The target is a DUF3168 domain-containing protein from Nocardiopsis, and the binder is a 115-residue nanobody.

Target sequence: MTVLDPSCPNLLATVISWHTQELPEVRAVTKNPATGQFKQAMPLVRFRPSPGGTSTWAGDTTTLLDVDWYDTSDDVLWASVRATTTVLERLAARHHAGLLVDDCAVHMVPGAAPYEDESVVRAFGVFRVTTRS

Starting binder sequence: QVQLQESGGGLVQAGGSLRLSCAVSGISSSTYANYWYRQAPGKQRELVAIIFIQGIIFYADSAKGRFTISRDNTKNTVYLQMDNLKPEDTAVYYCNAGLRLDSYWGQGTQVTVSS

This is the structural model for those sequences.
């Protein structure tokens, strides 16, 4: 039975484990810290499954991951975006944390996104991840 | 006591090369991301390059293809090799070691590129 969960807990755990191993300078989470701790956790990247972004064919599961980056420095934000992209692309064709990742690639190129606190800069992008169970 | 000390700056003609060094003490260069910034007179400080803890490298657009960041963990030193220098590269160059909120700056080294 293929594990198909809207939150995709196996995939999120794998991506966070991989990202934390390869890029510890950018804190990887699935849920943003509380407001009083938010800036202290930066540079920050958040991974969430895109709503309705999972499909399965012949034992392969493709999941769209929403990726948000947060920082107080625009320069560091974009360095973090580039570094996360490199790290995620390196997960392709790799077995990590009990999951075989066939492919991991940009689906929607990261771009600047608005955020309510003017002292915070945000970027948003989408990655397509293909796994086998 | 954490200290970062830049060296290797100076005057060079356009098209020339310089190698900047950042000697790191009080922390290991391998446990922080290492940055090069520069600030030209009358301009805001800008990021030039980063080498992350695991060796991923980022270059700003102005540096790509001409500058190379590297790190020698046995000497606890970070380098910036600058080739094909242009007058626009004239600035004070700063190294930085950073991990989240921890941030340590050097005093800077002047690079002047004459036409």
């Amino acid at each position: 039975m293929t594990v198909l969960d809207p939150s995709c807990p196996n995939l999120l755990a794998t991506v966070i484990s991989w990202h934390t191993q390869e890029l510890p300078e950018v804190r990887a989470v699935t849920k943003n810290p509380a407001t009083g701790q938010f800036k202290q956790a930066m540079p920050l990247v958040r991974f969430r499954p895109s709503p309705g972004g999972t499909s399965t064919w012949a034992g392969d599961t493709t999941t769209l991951l929403d990726v948000d980056w947060y920082d107080t420095s625009d320069d560091v934000l974009w360095a973090s975006v580039r570094a996360t992209t490199t790290v995620l692309e390196r997960l392709a064709a790799r077995h990590h944390a009990g999951l075989l990742v066939d492919d991991c690639a940009v689906h929607m190129v990261p771009g600047a996104a608005p955020y309510e606190d003017e002292s915070v800069v945000r970027a948003f992008g989408v990655f397509r991840v293909t796994t086998r169970s | 006591q954490v200290q970062l000390q830049e060296s290797g700056g100076g005057l060079v003609q356009a098209g020339g090369s310089l190698r900047l060094s950042c000697a790191v003490s009080g922390i290991s260069s391998s446990t922080y991301a290492n940055y090069w910034y520069r600030q030209a007179p009358g301009k805001q400080r800008e990021l030039v390059a980063i080498i992350f803890i695991q060796g991923i490298i980022f270059y700003a657009d102005s540096a790509k293809g001409r500058f190379t960041i590297s790190r020698d963990n046995t000497k606890n030193t970070v380098y910036l090799q600058m080739d094909n220098l242009k007058p626009e590269d004239t600035a004070v160059y700063y190294c930085n070691a950073g991990l989240r909120l921890d941030s340590y700056w050097g005093q800077g080294t002047q690079v002047t590129v004459s036409s």

The site centres on the target's loop L23, P24 and E25, flanked by helical Q21 and E22 and strand residue R27, together with a helical surface running from D75 to R90. The starting nanobody meets it mainly through CDR2, with further contacts from CDR1, CDR3 and the framework. Numbering is sequential along each chain and follows no antibody scheme. All structures and outcomes here are computed predictions, untested by experiment.

Each variant is built on the best design so far, called the reference.

## Variant 1: I50W/L99M

I50W/L99M, placed in the starting design, shifts predicted binding very unfavorably. In CDR2, I50 only grazes target A79, whereas tryptophan packs against V76 and A79. In CDR3, L99 rests on target E25, and methionine moves to P24. The indole may crowd the helix, or the lost E25 contact may matter; the pair cannot tell us which.

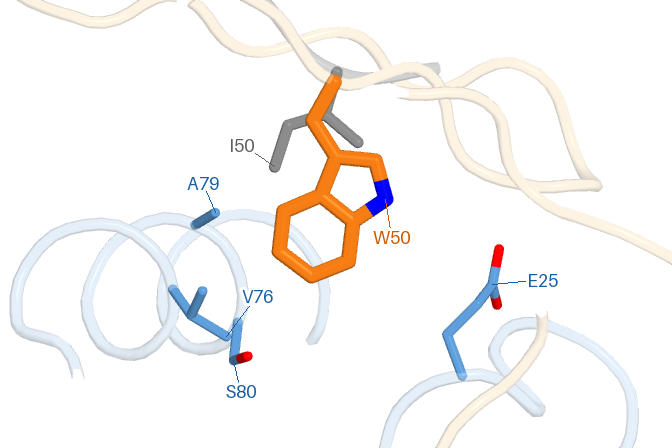
I50W is shown with the old side chain gray, the new one orange, and target E25, V76, A79 and S80 blue. In every panel, a dashed line is a polar contact in that particular model; some don't hold up in repeat predictions, and the text doesn't count them.

## Variant 2: F52R

The F52R variant's predicted affinity is far lower than the reference's. In CDR2, F52 bridges the target's loop and helix, touching L23, E25, A79 and A83. With arginine the binder docks differently, and R52 lies against target E89 and A105 and forms a salt bridge with D103. The original, largely nonpolar patch probably suits a ring better than a charge.

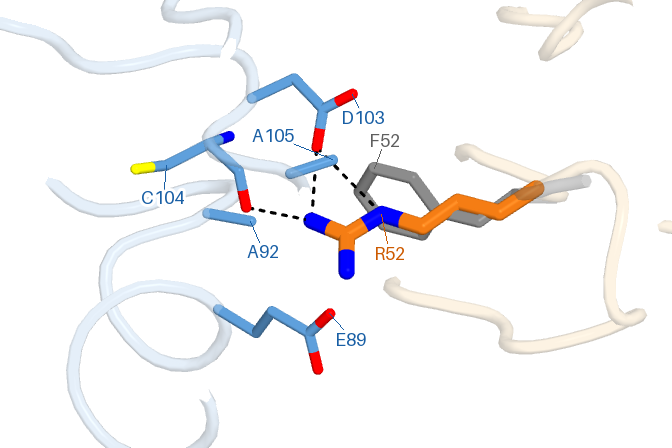
F52R is shown near target E89, D103 and A105, with the old binder laid onto the new pose.

## Variant 3: I53K/L101T

What I53K/L101T does to modelled binding is weaken it. Lysine at CDR2 position 53 keeps the backbone hydrogen bond to target E25 and the contact with P24, but loses isoleucine's packing against E25. CDR3 position 101 only brushes target Q40 either way. Binder F58 also trades target R82 for D75 and W78, so several changes could contribute.

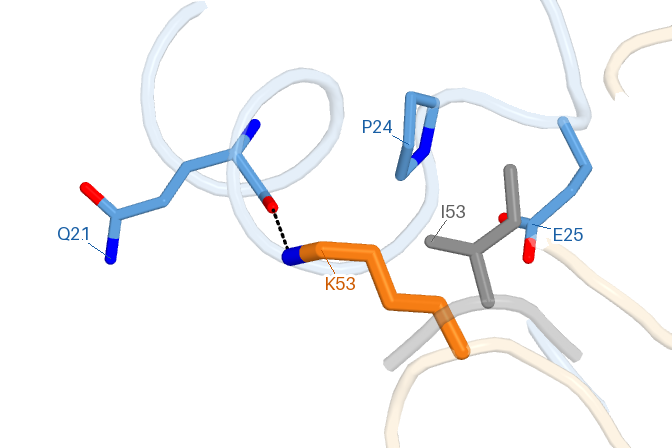
I53K is shown beside target Q21, P24 and E25.

## Variant 4: F52L/I53V

Compared with the reference, F52L/I53V produces much looser predicted binding. F52 and I53 together cover target L23, P24, E25, A79 and A83, while the variant has no reliable placement. Both replacements are hydrophobic but smaller, which suggests that size and shape matter here too.

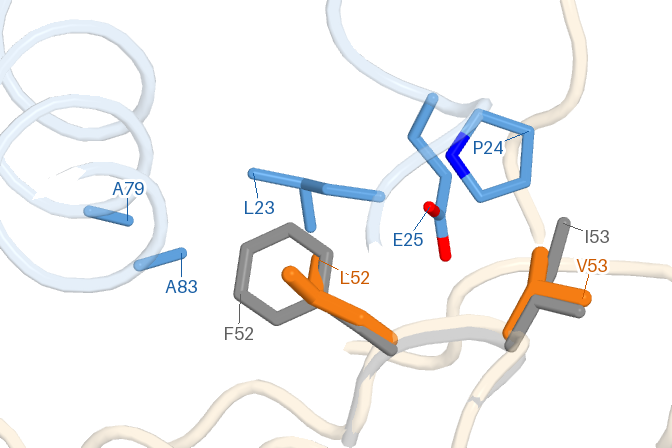
F52L/I53V is laid onto the earlier pose, near target L23, P24, E25, A79 and A83.

## Variant 5: I56E/L101F

I56E/L101F is expected to make the binder far inferior to the reference. I56 in CDR2 sits against target A83, and L101 skims Q40; after the replacements, no dependable complex emerges. A carboxylate may be a poor partner for alanine's methyl group, though the added phenylalanine could also be responsible.

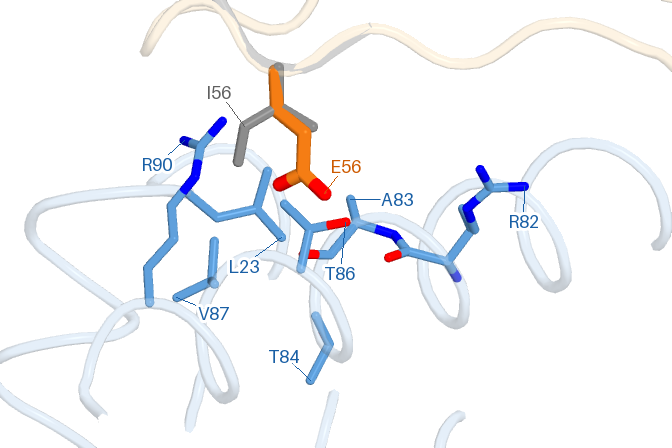
I56E is laid onto the earlier pose, near target R82, A83, T86 and R90.

## Variant 6: I53H/I56W

Consider I53H/I56W, which greatly worsens computed binding. The isoleucines contact the target's loop at P24 and E25 and its helix at A83. With rings in their place, the docking becomes uncertain. One or both positions may need a compact, branched side chain.

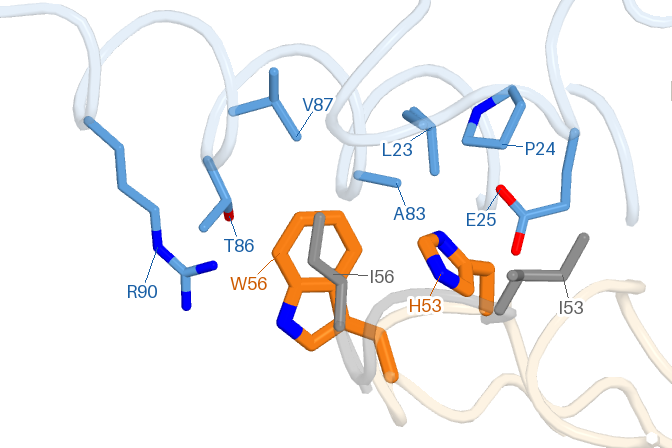
I53H/I56W is shown with target P24, E25, A83 and T86.

## Variant 7: F52D/L101M

Placed in the reference, F52D/L101M shifts predicted binding sharply for the worse, and leaves no trustworthy pose. Aspartate removes the ring that covers target L23 and A83 and would bring negative charge near E25. That seems a likelier cause than altering L101's light touch on target Q40, but neither is tested alone.

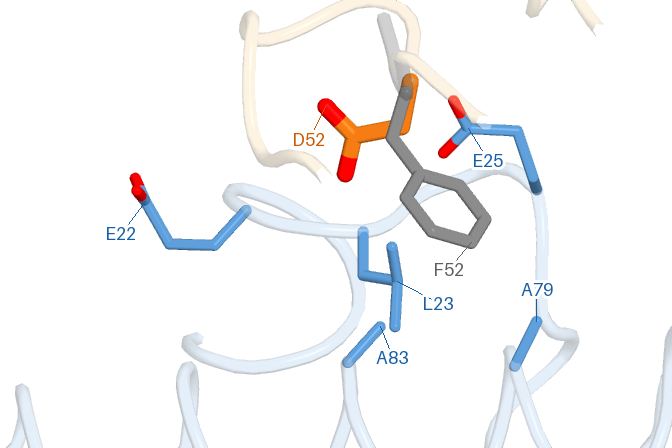
F52D is laid onto the earlier pose, near target E22, L23, E25, A79 and A83.

## Variant 8: T31N

The T31N variant's modelled affinity is higher than the reference's. Neither threonine nor asparagine at this CDR1 position makes steady contact with the target, so the contacts do not explain the gain. T31N is carried forward in the new reference.

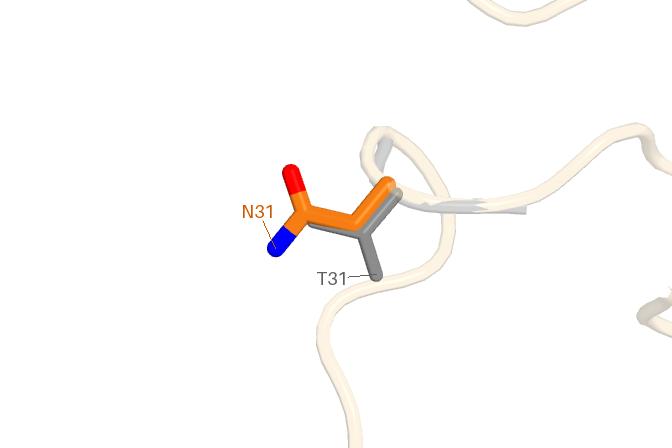
T31N is shown, with no target residue close enough to draw.

## Variant 9: N34T/R100L

What N34T/R100L does to predicted binding is strengthen it. In CDR3, R100 hydrogen-bonds to the backbone of target P24, but also lies against the like-charged target R27. Leucine gives up the bond and keeps the R27 packing, plausibly relieving repulsion.

Position 34 in CDR1 has no consistent target contact before or after, yet it may share the credit. Elsewhere, binder I56 gains target T86, and binder I53 loses P24. Both replacements join the reference.

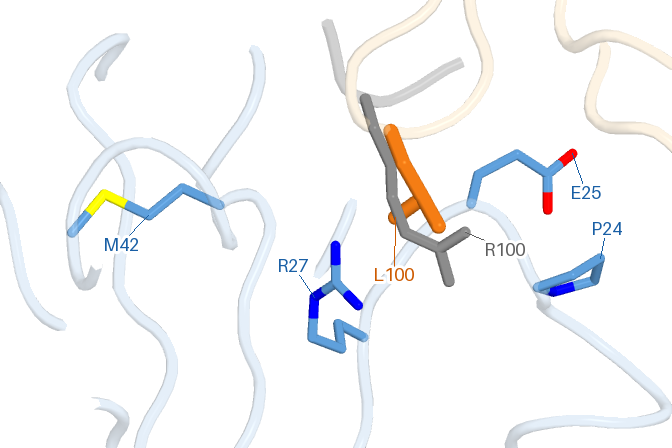
R100L is shown with target P24, E25, R27 and M42.

## Variant 10: I53K

I53K alone produces far looser computed binding than the reference. The backbone hydrogen bond to target E25 survives, but the packing moves from E25 to P24, and no salt bridge appears. Isoleucine's fit against E25 seems to be worth more than an opposite charge nearby.

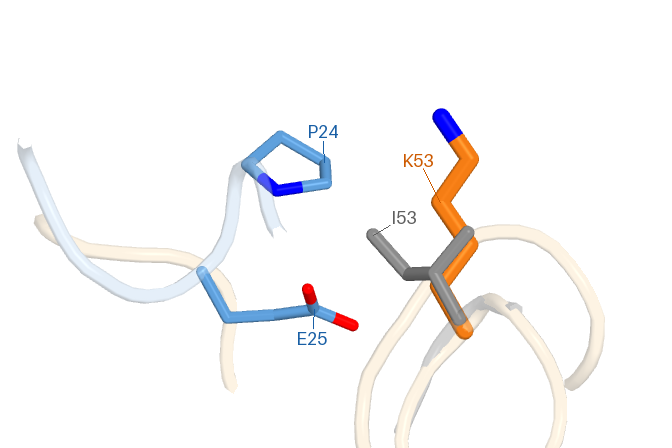
I53K is shown beside target P24 and E25.

## Variant 11: A33R/F52Y

A33R/F52Y is predicted to make the binder much inferior to the reference. Arginine at CDR1 position 33 touches target E25 as alanine does, and tyrosine keeps phenylalanine's contacts with L23, E25 and A83. However, binder I56, L99 and L100 lose target T86, E25 and R27, respectively. Added bulk may be prying the surfaces apart.

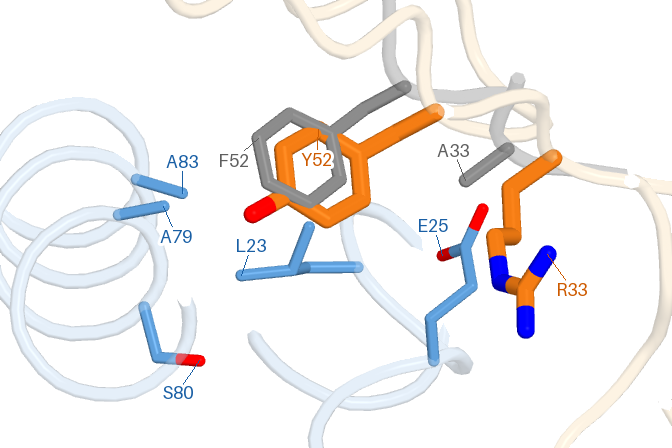
A33R/F52Y is shown with target L23, E25, A79, S80 and A83.

## Variant 12: I50L

Consider I50L, which worsens modelled binding. Both isomers make only glancing contact with target A79, so the contacts offer no explanation. Isoleucine's branching close to the backbone may help support CDR2.

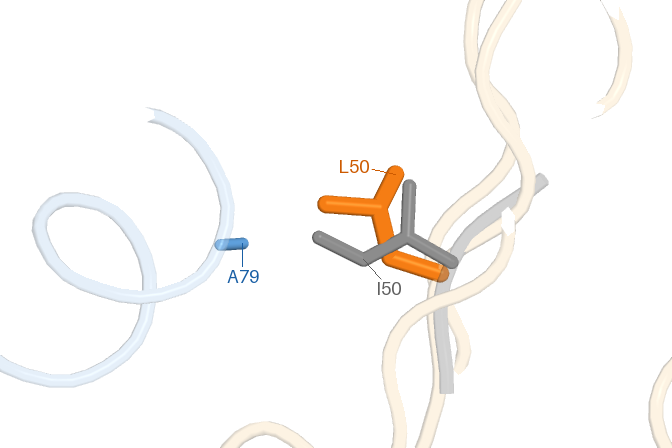
I50L is shown beside target A79.

## Variant 13: F52Y/Q54K

F52Y/Q54K, placed in the reference, shifts predicted binding favorably. The ring at 52 still meets target L23, E25 and A83, and CDR2 position 54 still rests on target E22. Lysine may complement that glutamate's charge, although no salt bridge is seen and neither replacement is isolated. Tyrosine is tolerated here, pointing to A33R as the likelier problem in variant 11. Both Y52 and K54 are carried forward.

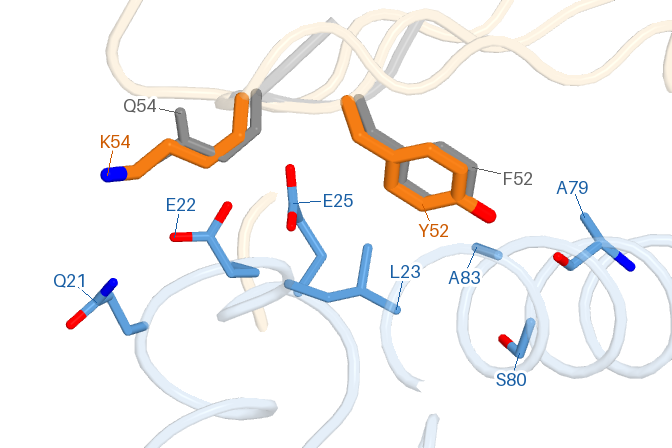
F52Y/Q54K is shown with target E22, L23, E25 and A83.

## Variant 14: Y52A/I53R

The Y52A/I53R variant's expected affinity is far below the reference's. Alanine removes the ring spanning target L23, E25 and A83, while arginine replaces the isoleucine lying against E25. No convincing pose remains, in keeping with the idea that these neighbors anchor the binder.

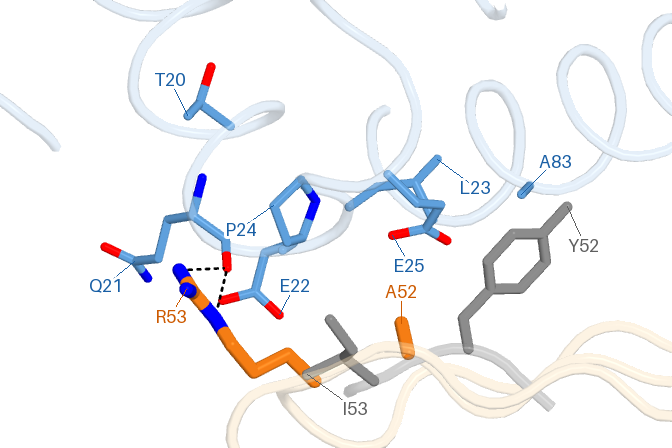
Y52A/I53R is shown with target E22, L23, P24, E25 and A83.

## Variant 15: G98A/L101I

What G98A/L101I does to computed binding is weaken it. In CDR3, G98 lightly touches target E25, whereas alanine makes no lasting contact. L101 packs against target Q40 in the current reference, but isoleucine only grazes Q40 and R27. Binder L99 also loses target E25, suggesting that one or both replacements reshape the loop.

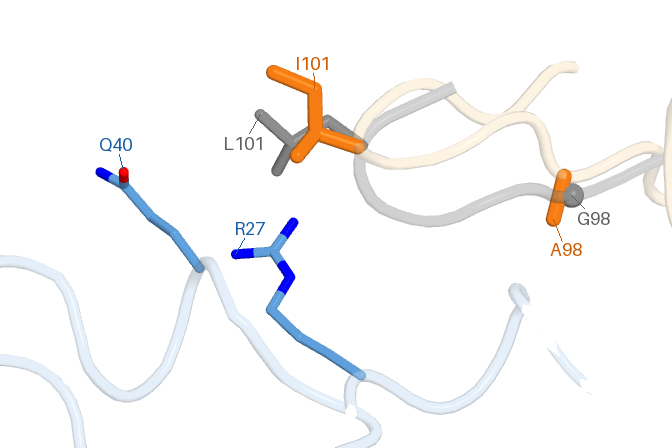
G98A/L101I is shown with target R27 and Q40.

## The final design and its lessons

The best design is variant 13, which carries T31N/N34T/F52Y/Q54K/R100L and is predicted to bind far better than the start.

Final binder sequence: QVQLQESGGGLVQAGGSLRLSCAVSGISSSNYATYWYRQAPGKQRELVAIIYIKGIIFYADSAKGRFTISRDNTKNTVYLQMDNLKPEDTAVYYCNAGLLLDSYWGQGTQVTVSS

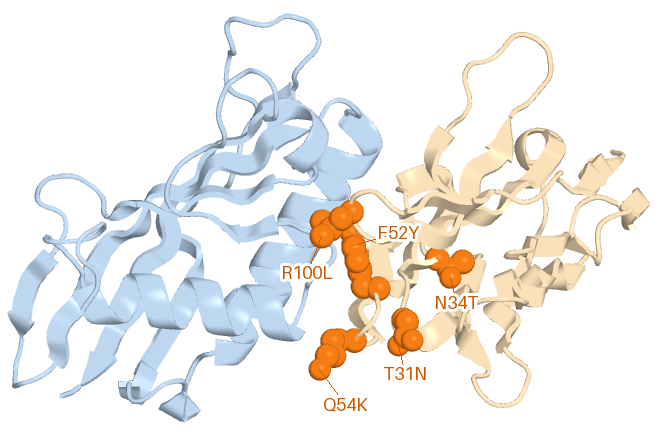
The final complex is shown with the target pale blue, the binder pale orange, and side chains that differ from the start as orange spheres.

The predictions favor an aromatic ring at binder position 52, spanning target L23, E25 and A83, next to an isoleucine at 53 that packs against E25 and makes a backbone hydrogen bond to it. Hydrophobic binder residues cover the target's helical surface: L47 on D75, I56 on A83 and T86, and F58 on A79 and R82. Binder leucines 99, 100 and 101 cover the target's P24 and E25, R27, and Q40, respectively.

Around this core, the favored combinations put lysine at 54 beside target E22 and a neutral side chain at 100 beside target R27. They keep binder A33 and G98 small, retain I50, and include N31 and T34, whose roles the contacts leave open. The predictions argue against charge at 52 or 53, even near acidic E25. On the weaker evidence of paired replacements, they also disfavor shrinking those two residues, adding bulk at 33 or 50, and putting a charge or a large ring at 56.